Client: An aspartate on one of the target's helices has several of my nanobody's asparagines gathered around it. What holds that site together? The target is a transcriptional regulator from Nocardia tengchongensis.

Target sequence: MPSPFARRLNTLFDQWEHRQGRSLSNADFCRQLAARGHPVSKPYLSQLRYGRRANPAPVLASAMAEFFGMERDHFSHPSAPDAPDPATLATQFSTPGLRRLVATATGLSTESLDLLADIAARLRRSEDLPPDDRSAQP

Starting nanobody: QVQLVESGGGLVQPGGSLRLSCVASGFTLRNDNINWFRQAPGKEREFVAGVDVGGIYTYYADSVKGRFTVSRDDAKNTVYLQMNSLKPEDTGVYYCKRNSFYSPEPLWGQGTQVTVSS

In silico complex, binder last:
């Protein structure tokens, strides 16, 4: 499962392509950061983007945010998260993301779990999932 | 294996239309953003159009806005690019590219040639 940092960074890469009209490669991004005084190796950036590393140095995180035109504390603020998949989860989870979600949710209060379930239900509806969201428009 | 395959290119006269398809195999598009790029001879690949997860947000380069429409059909694991009012400057190889929040490894299709010529 990608970390919040990785997820947010990958979103910025996609949005950059829309704004700049061209693809942003890891090599180009590393070159641009190095030119701004923040050298980063391609393997390290790849690890950040896959979520294999988290918590880059604050100055590096700020430099990345600045490159994308965001506030320097962009990566320190939580974003609204994507909701997890539906409660057809019985016990055995086939995807790594679902396993990680269950592990992360273990120990949360009942109130927190109810909130997560409500978020998931709203996302199921917005994704038009067939099993329980067939409250379809005519 | 995991791949994207473009189709629907061809030779068309100025003012004509083409519909490109980008079919994913080996994975489900459902959680991925898809961007279309094109490459004219001697130029770098440039962004053309993009569609976010769920198809709610679409993005277009200024040069194609109003003429091209991107859409997705996740049930068919396919993204489409409808190209209308084609101009000679639209000529190039069109690629689709997957951007994923879960696996950010870039995945490009092989490309489909579009030629707009009298």
């Amino acid at each position: 499962m990608p970390s919040p940092f990785a997820r947010r960074l990958n979103t910025l890469f996609d949005q950059w392509e829309h704004r700049q009209g061209r693809s942003l490669s890891n090599a180009d991004f590393c070159r641009q950061l190095a030119a701004r005084g923040h050298p980063v190796s391609k393997p390290y950036l790849s690890q950040l983007r896959y979520g294999r590393r988290a918590n880059p140095a604050p100055v590096l995180a700020s430099a990345m945010a600045e490159f994308f035109g965001m506030e320097r504390d962009h990566f320190s603020h939580p974003s609204a998260p994507d909701a997890p998949d539906p409660a057809t989860l019985a016990t055995q989870f086939s995807t790594p993301g679902l396993r990680r979600l269950v592990a992360t949710a273990t120990g949360l209060s009942t109130e927190s779990l109810d909130l997560l379930a409500d978020i998931a239900a709203r996302l199921r509806r917005s994704e038009d999932l067939p099993p329980d969201d067939r409250s379809a428009q005519p | 294996q995991v791949q994207l395959v473009e189709s629907g290119g061809g030779l068309v006269q100025p003012g004509g239309s083409l519909r490109l398809s980008c079919v994913a195999s080996g994975f489900t598009l459902r959680n991925d953003n898809i961007n279309w790029f094109r490459q004219a001879p001697g130029k770098e690949r440039e962004f053309v159009a993009g569609v976010d997860v769920g198809g709610i947000y679409t993005y277009y380069a200024d040069s194609v806005k109003g003429r091209f429409t991107v859409s997705r059909d996740d049930a068919k694991n396919t993204v489409y690019l409808q190209m209308n009012s084609l101009k000679p400057e639209d000529t190039g190889v069109y690629y689709c590219k997957r951007n994923s929040f879960y696996s950010p490894e870039p995945l490009w299709g092989q490309g489909t040639q579009v030629t707009v010529s009298s």

Consultant: Every structure and binding effect here is computed, and none is measured. Numbering runs sequentially along each chain, without an antibody scheme.

Your aspartate is target Asp14, hydrogen-bonded to binder Asn33 and Asn35 in CDR1 and Asn99 in CDR3. The latter two also bond to target Glu17, and Asn35 reaches target His18. The binder's framework residues Phe37, Phe47 and Trp108 cover the adjoining target loop, Gly21 to Ser23.

Client: Is the mutant with tyrosine in place of Lys97 and tryptophan in place of Tyr102, both in CDR3, an improvement?

Consultant: No, it's predicted to be a large step backward. Lys97 forms a salt bridge with target Glu17 and bonds to Ser23, while Tyr102 rests on target Pro2. The mutant can't be placed reliably. Losing the charge pair may matter, as may the added bulk.

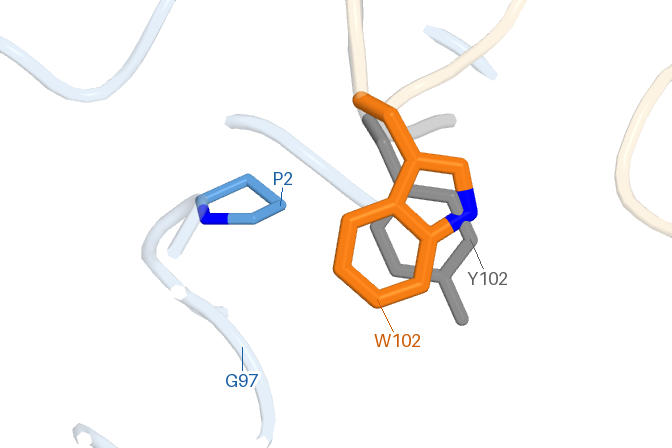
Tryptophan in place of Tyr102 near target Pro2, with the old side chain gray, the new one orange and target residues blue. Dashes in these pictures mark polar contacts in a single prediction; some don't hold up in repeat predictions, and the text doesn't count them.

Client: Do phenylalanine in place of Tyr59, in CDR2, and threonine in place of Asn99 leave affinity intact?

Consultant: No, predicted affinity drops. Phe59 still lies against target His18, but Thr99 only grazes target Asp14, losing the bonds to it and Glu17. Threonine's shorter reach probably costs more than Tyr102 gains by newly touching target Asp85 and Pro86.

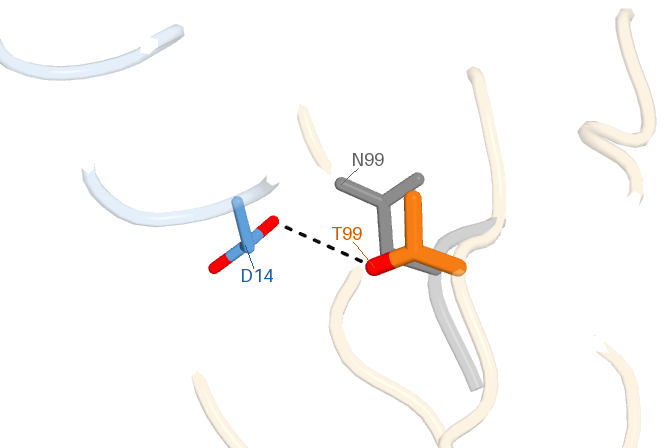
Threonine in place of Asn99, beside target Asp14.

Client: What do arginine in place of Asn35 and glycine in place of Phe101, in CDR3, do to the complex's strength?

Consultant: They're predicted to weaken it greatly, leaving no dependable binding arrangement. Arginine might suit the nearby acids in charge, yet be too long to reproduce Asn35's hydrogen bonds. Glycine also removes the ring that sits on target Thr11.

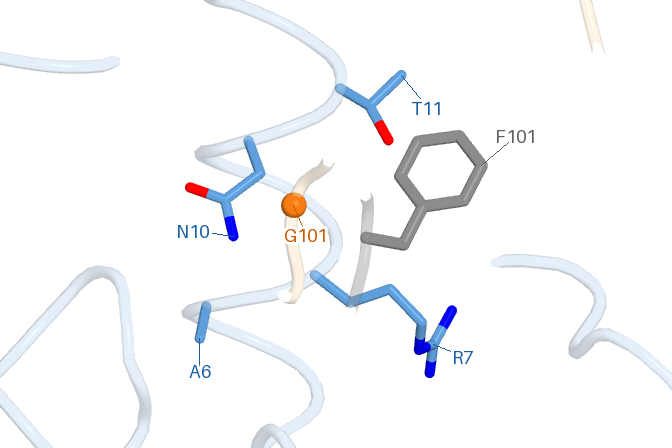
Glycine in place of Phe101, near target Arg7, Asn10 and Thr11.

Client: Do phenylalanine in place of Lys97 and lysine in place of Pro104, in CDR3, improve on the start?

Consultant: No, modelled binding is far worse, and the docking is uncertain. Phenylalanine cannot keep the salt bridge to target Glu17. Pro104 nestles against target Asn10, Arg49 and Tyr50, where lysine might be repelled by the arginine.

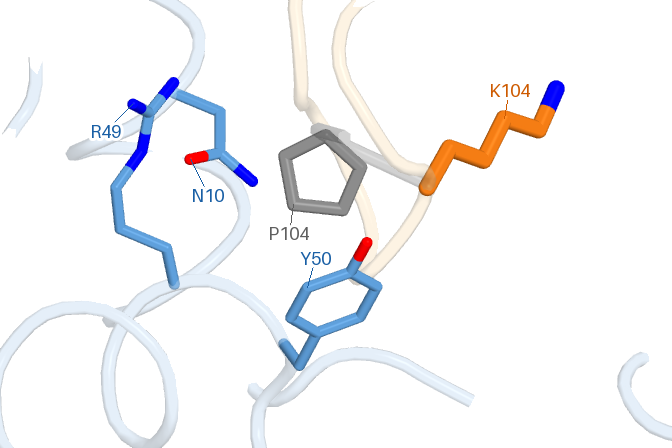
Lysine in place of Pro104, near target Asn10, Arg49 and Tyr50.

Client: Is affinity unchanged with tryptophan in place of Val53, in CDR2, and asparagine in place of Ser103, in CDR3?

Consultant: No, predicted affinity actually increases. Ser103 only brushes target Tyr50, whereas the longer Asn103 hydrogen-bonds to it, and the binder shifts. Neither residue at binder position 53 makes a steady contact. The new bond may explain the gain, but isn't tested alone. Both mutations carry forward.

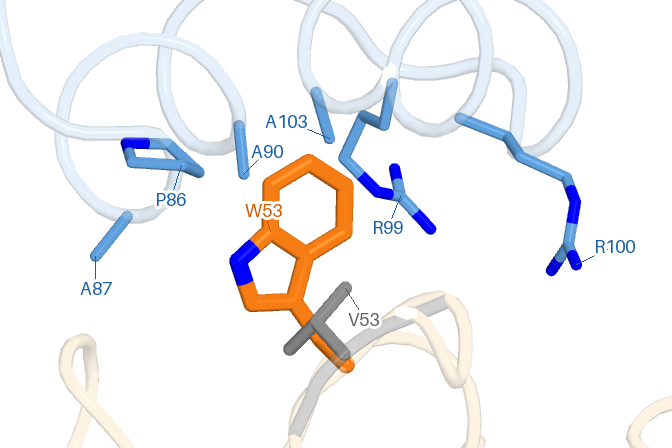
Tryptophan in place of Val53, near target Pro86, Ala90 and Arg100.

Client: What do threonine in place of Asn35 and leucine in place of Pro104 do to the complex?

Consultant: They weaken it sharply in the prediction, and no trustworthy placement emerges. Threonine may fall short of Asn35's partners, while leucine replaces a rigid ring lying against target Arg49 and Tyr50.

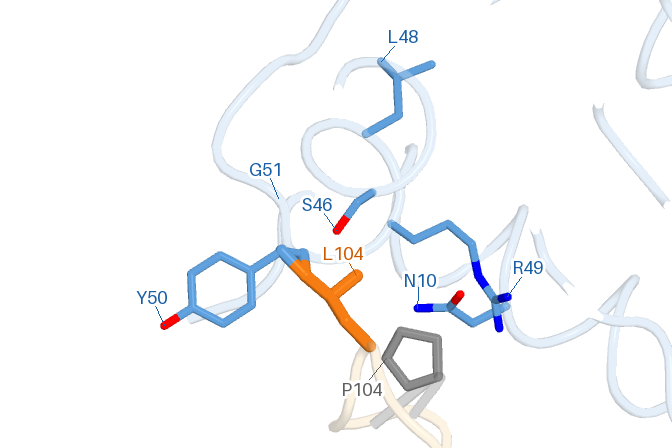
Leucine in place of Pro104, near target Asn10, Arg49 and Tyr50.

Client: Does alanine in place of Gly54, in CDR2, with leucine in place of Pro104, beat the best design so far?

Consultant: No, it's predicted to be on par, so neither is kept. The binder shifts, and position 54, previously unengaged, gains a backbone hydrogen bond to target Arg100. Binder Asn31, Trp53 and Ile56 meet target Pro86, Leu89 and Arg100, respectively. In exchange, Leu104 only skims target Tyr50, Asn103 loses its bond there, and Asn99 loses its packing against target Asp14. Since Leu104 is tolerated here, Thr35 looks the likelier problem in the previous mutant.

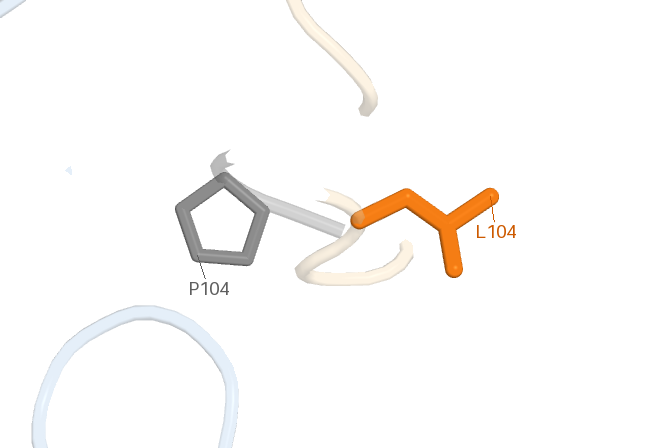
Leucine in place of Pro104, with no target residue close enough to draw.

Client: Do leucine in place of Gly54 and aspartate in place of Asn103 leave affinity where it is?

Consultant: No, computed affinity rises, and both carry forward. Where glycine offers no side chain, Leu54 presses against target Arg100 and Ala103. Binder Asp103 keeps the bond to target Tyr50, and as the binder shifts, Asn31 meets target Pro86. Added nonpolar contact plausibly helps, though aspartate may contribute.

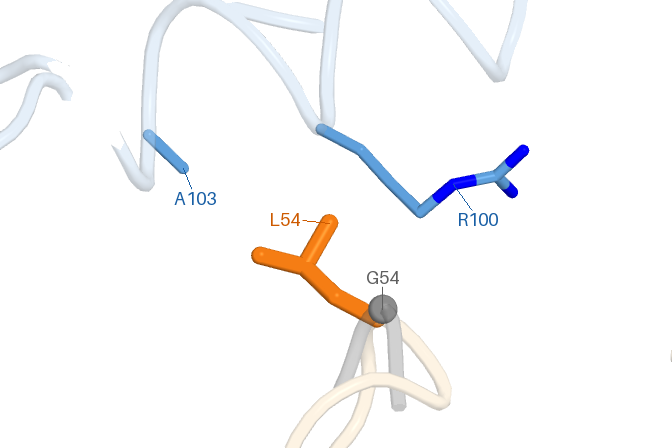
Leucine in place of Gly54, beside target Arg100 and Ala103.

Client: How does the complex fare with serine in place of Asn33, proline in place of Tyr59 and glutamine in place of Asn99?

Consultant: It's predicted to be much weaker. The shorter Ser33 loses target Asp14. Pro59 still touches target His18 but lacks the bond Tyr59 now makes to target Gln15. Gln99 keeps its bonds to both acids. The binder also moves, breaking Asn35's bond to target Glu17 and pulling Asn31 and Trp53 off target Pro86.

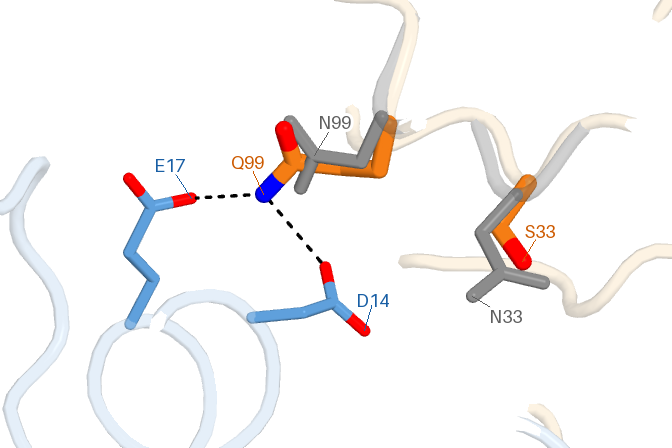
Glutamine in place of Asn99 and serine in place of Asn33, near target Asp14 and Glu17.

Client: Is binding improved by isoleucine in place of Asn33, leucine in place of Ile56 and alanine in place of Phe101?

Consultant: No, it's a large predicted setback, with no reliable docking. Isoleucine's side chain cannot hydrogen-bond to target Asp14. In the best design so far, Ile56 in CDR2 fits against target Arg100 and Thr104, and Phe101 against target Arg7 and Pro86, so packing could suffer too.

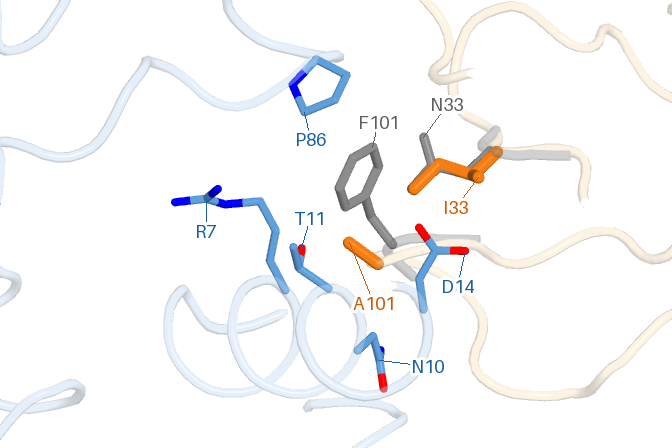
Alanine in place of Phe101 and isoleucine in place of Asn33, near target Arg7, Asp14 and Pro86.

Client: Does affinity hold with arginine in place of Asn35, glycine in place of Asn99 and valine in place of Asp103?

Consultant: No, expected affinity falls steeply, and the binder's position is unresolved. Both amides that bridge target Asp14 and Glu17 are gone, and valine has no polar side chain for target Tyr50. Their separate costs are unknown.

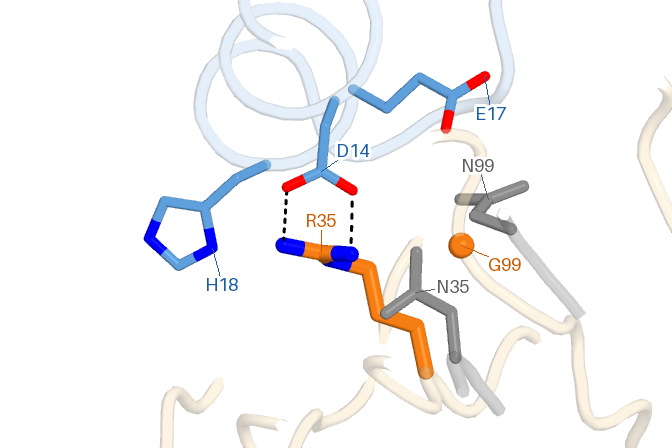
Arginine in place of Asn35 and glycine in place of Asn99, near target Asp14, Glu17 and His18.

Client: What happens to binding strength with glutamine in place of Tyr57, glycine in place of Tyr59 and leucine in place of Tyr102?

Consultant: It's predicted to fall a long way. Gln57, in CDR2, loses a faint contact with target Thr104. Gly59 gives up target Gln15 and scarcely reaches His18. Leu102 keeps target Pro2, but both it and Phe101 lose target Arg7. Removing these rings seems to leave too little surface in contact.

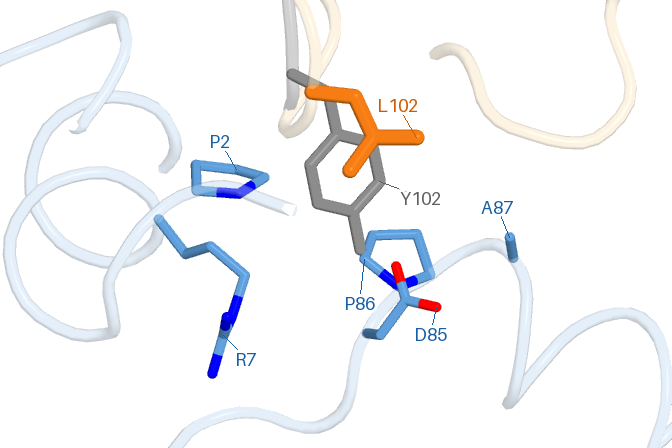
Leucine in place of Tyr102, near target Pro2 and Arg7.

Client: Is the mutant with tyrosine in place of Asn35 and phenylalanine in place of Tyr59 an improvement?

Consultant: No, it's computed to be far worse, without a credible placement. Phe59 lacks the hydroxyl for bonding to target Gln15, but an earlier mutant carrying it still docks. I therefore suspect Tyr35 more, as its ring could crowd target Asp14, Glu17 and His18.

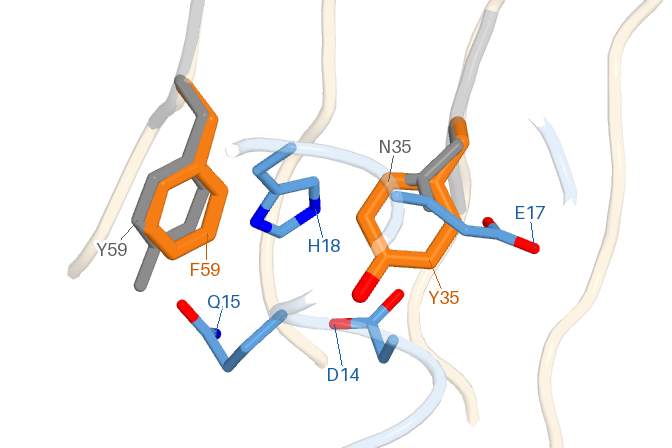
Tyrosine in place of Asn35 and phenylalanine in place of Tyr59, near target Asp14, Gln15, Glu17 and His18.

Client: Do leucine in place of Asn35 and tryptophan in place of Tyr57 leave affinity intact?

Consultant: No, predicted affinity drops heavily, and the new contacts are uncertain. Leucine is about asparagine's size but cannot make its hydrogen bonds, suggesting that polarity matters. Tyr57 hardly touches target Thr104, though a larger ring there could also interfere.

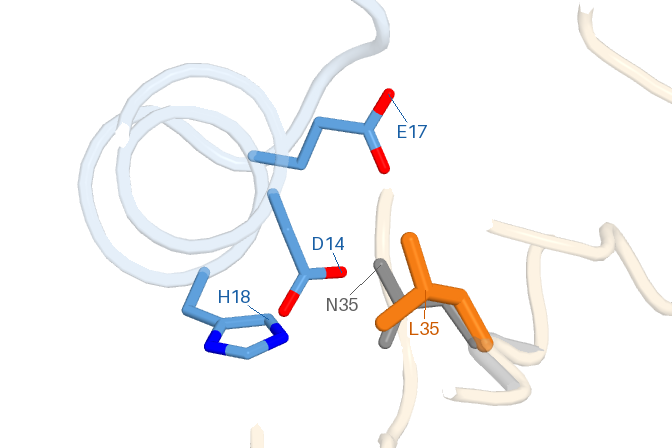
Leucine in place of Asn35, near target Asp14, Glu17 and His18.

Client: What do lysine in place of Leu54 and leucine in place of Pro104 do to the complex?

Consultant: They greatly weaken the modelled complex, leaving its geometry in doubt. Lysine brings positive charge to where Leu54 meets target Arg100, so repulsion is plausible. Losing proline's fit against target Arg49 and Tyr50 may add to it.

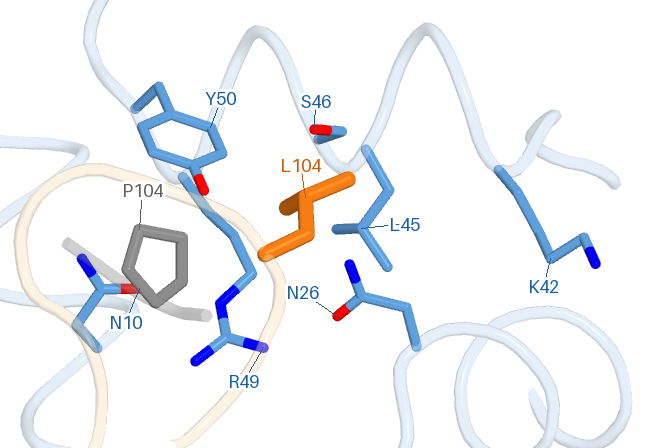
Leucine in place of Pro104, with target Asn10, Arg49 and Tyr50.

Client: Do leucine in place of Tyr59 and aspartate in place of Tyr102 improve on the best design so far?

Consultant: No, they're a big step backward in predicted binding, with no convincing fit. Leucine cannot keep the bond to target Gln15. Aspartate might pair with target Arg7, but lacks the broad ring that covers it and Pro2.

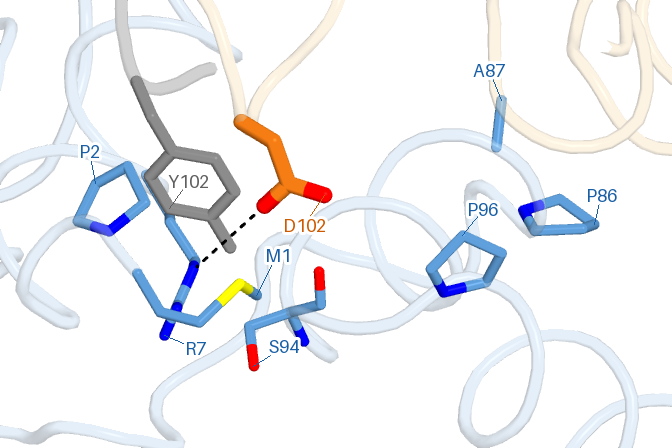
Aspartate in place of Tyr102, near target Pro2 and Arg7.

Client: Is affinity unchanged with phenylalanine in place of Asn31, in CDR1, leucine in place of Phe101 and glycine in place of Pro104?

Consultant: No, predicted affinity increases, and all three are kept. Phe31 loses target Pro86. Leu101 retains a backbone bond to target Asn10 but loses Arg7 and Pro86. Gly104 only brushes target Asn10 and Arg49. Binder Asp103 now rests against target Tyr50 without hydrogen-bonding, and Lys97 loses its bond to target Ser23 and its packing against Glu17, though the salt bridge remains. These contacts don't explain the gain.

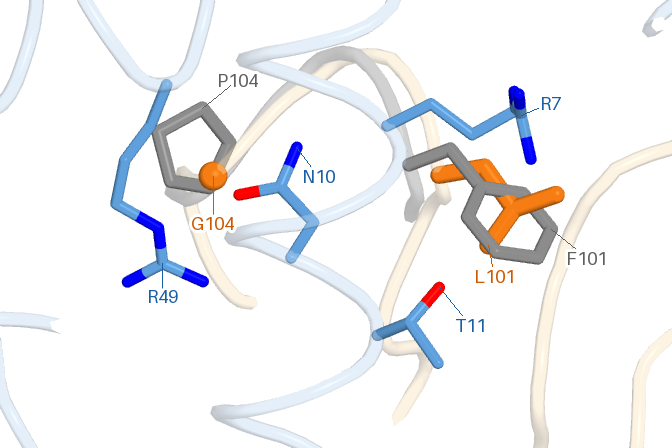
Leucine in place of Phe101 and glycine in place of Pro104, near target Arg7, Asn10, Thr11 and Arg49.

Client: Which design is best overall?

Consultant: That last mutant, with binder Phe31, Trp53, Leu54, Leu101, Asp103 and Gly104. It's predicted to bind far better than the start, and its interface is modelled with confidence.

Final sequence: QVQLVESGGGLVQPGGSLRLSCVASGFTLRFDNINWFRQAPGKEREFVAGVDWLGIYTYYADSVKGRFTVSRDDAKNTVYLQMNSLKPEDTGVYYCKRNSLYDGEPLWGQGTQVTVSS

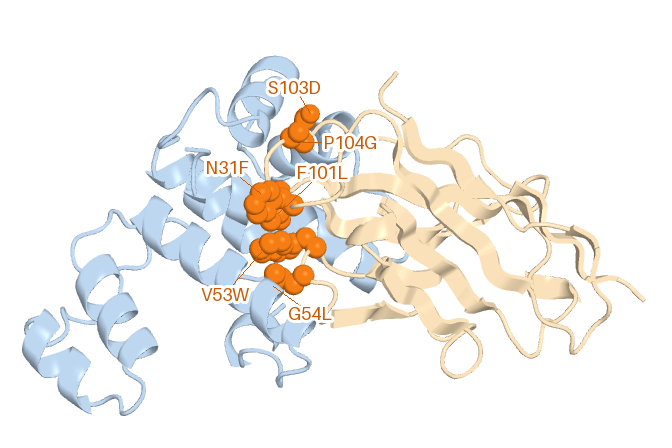
The whole final complex, with the target pale blue, the binder pale orange and side chains that differ from the start as orange spheres.

Client: So what does this target want from a binder?

Consultant: The predictions favor compact hydrogen-bonding side chains facing target Asp14, Glu17 and His18: asparagines at binder positions 33, 35 and 99, with Lys97 supplying positive charge. Around them, they favor binder Tyr59 against target Gln15 and His18, and binder Tyr102 against target Pro2 and Arg7. The framework's Phe37, Phe47 and Trp108 also carry the interface, though no mutant tests them.

The gains come from grouped mutations at binder positions 31, 53, 54, 101, 103 and 104, so none earns sole credit. Of these, only Leu101 and Asp103 clearly engage the target in the final model, at its Asn10 and Tyr50.

Mutants that replace the central asparagines or Lys97, strip away the tyrosine rings, or put lysine at binder position 54 all have weaker predicted binding. Those changes always come with others, but they are the ones the predictions suggest avoiding.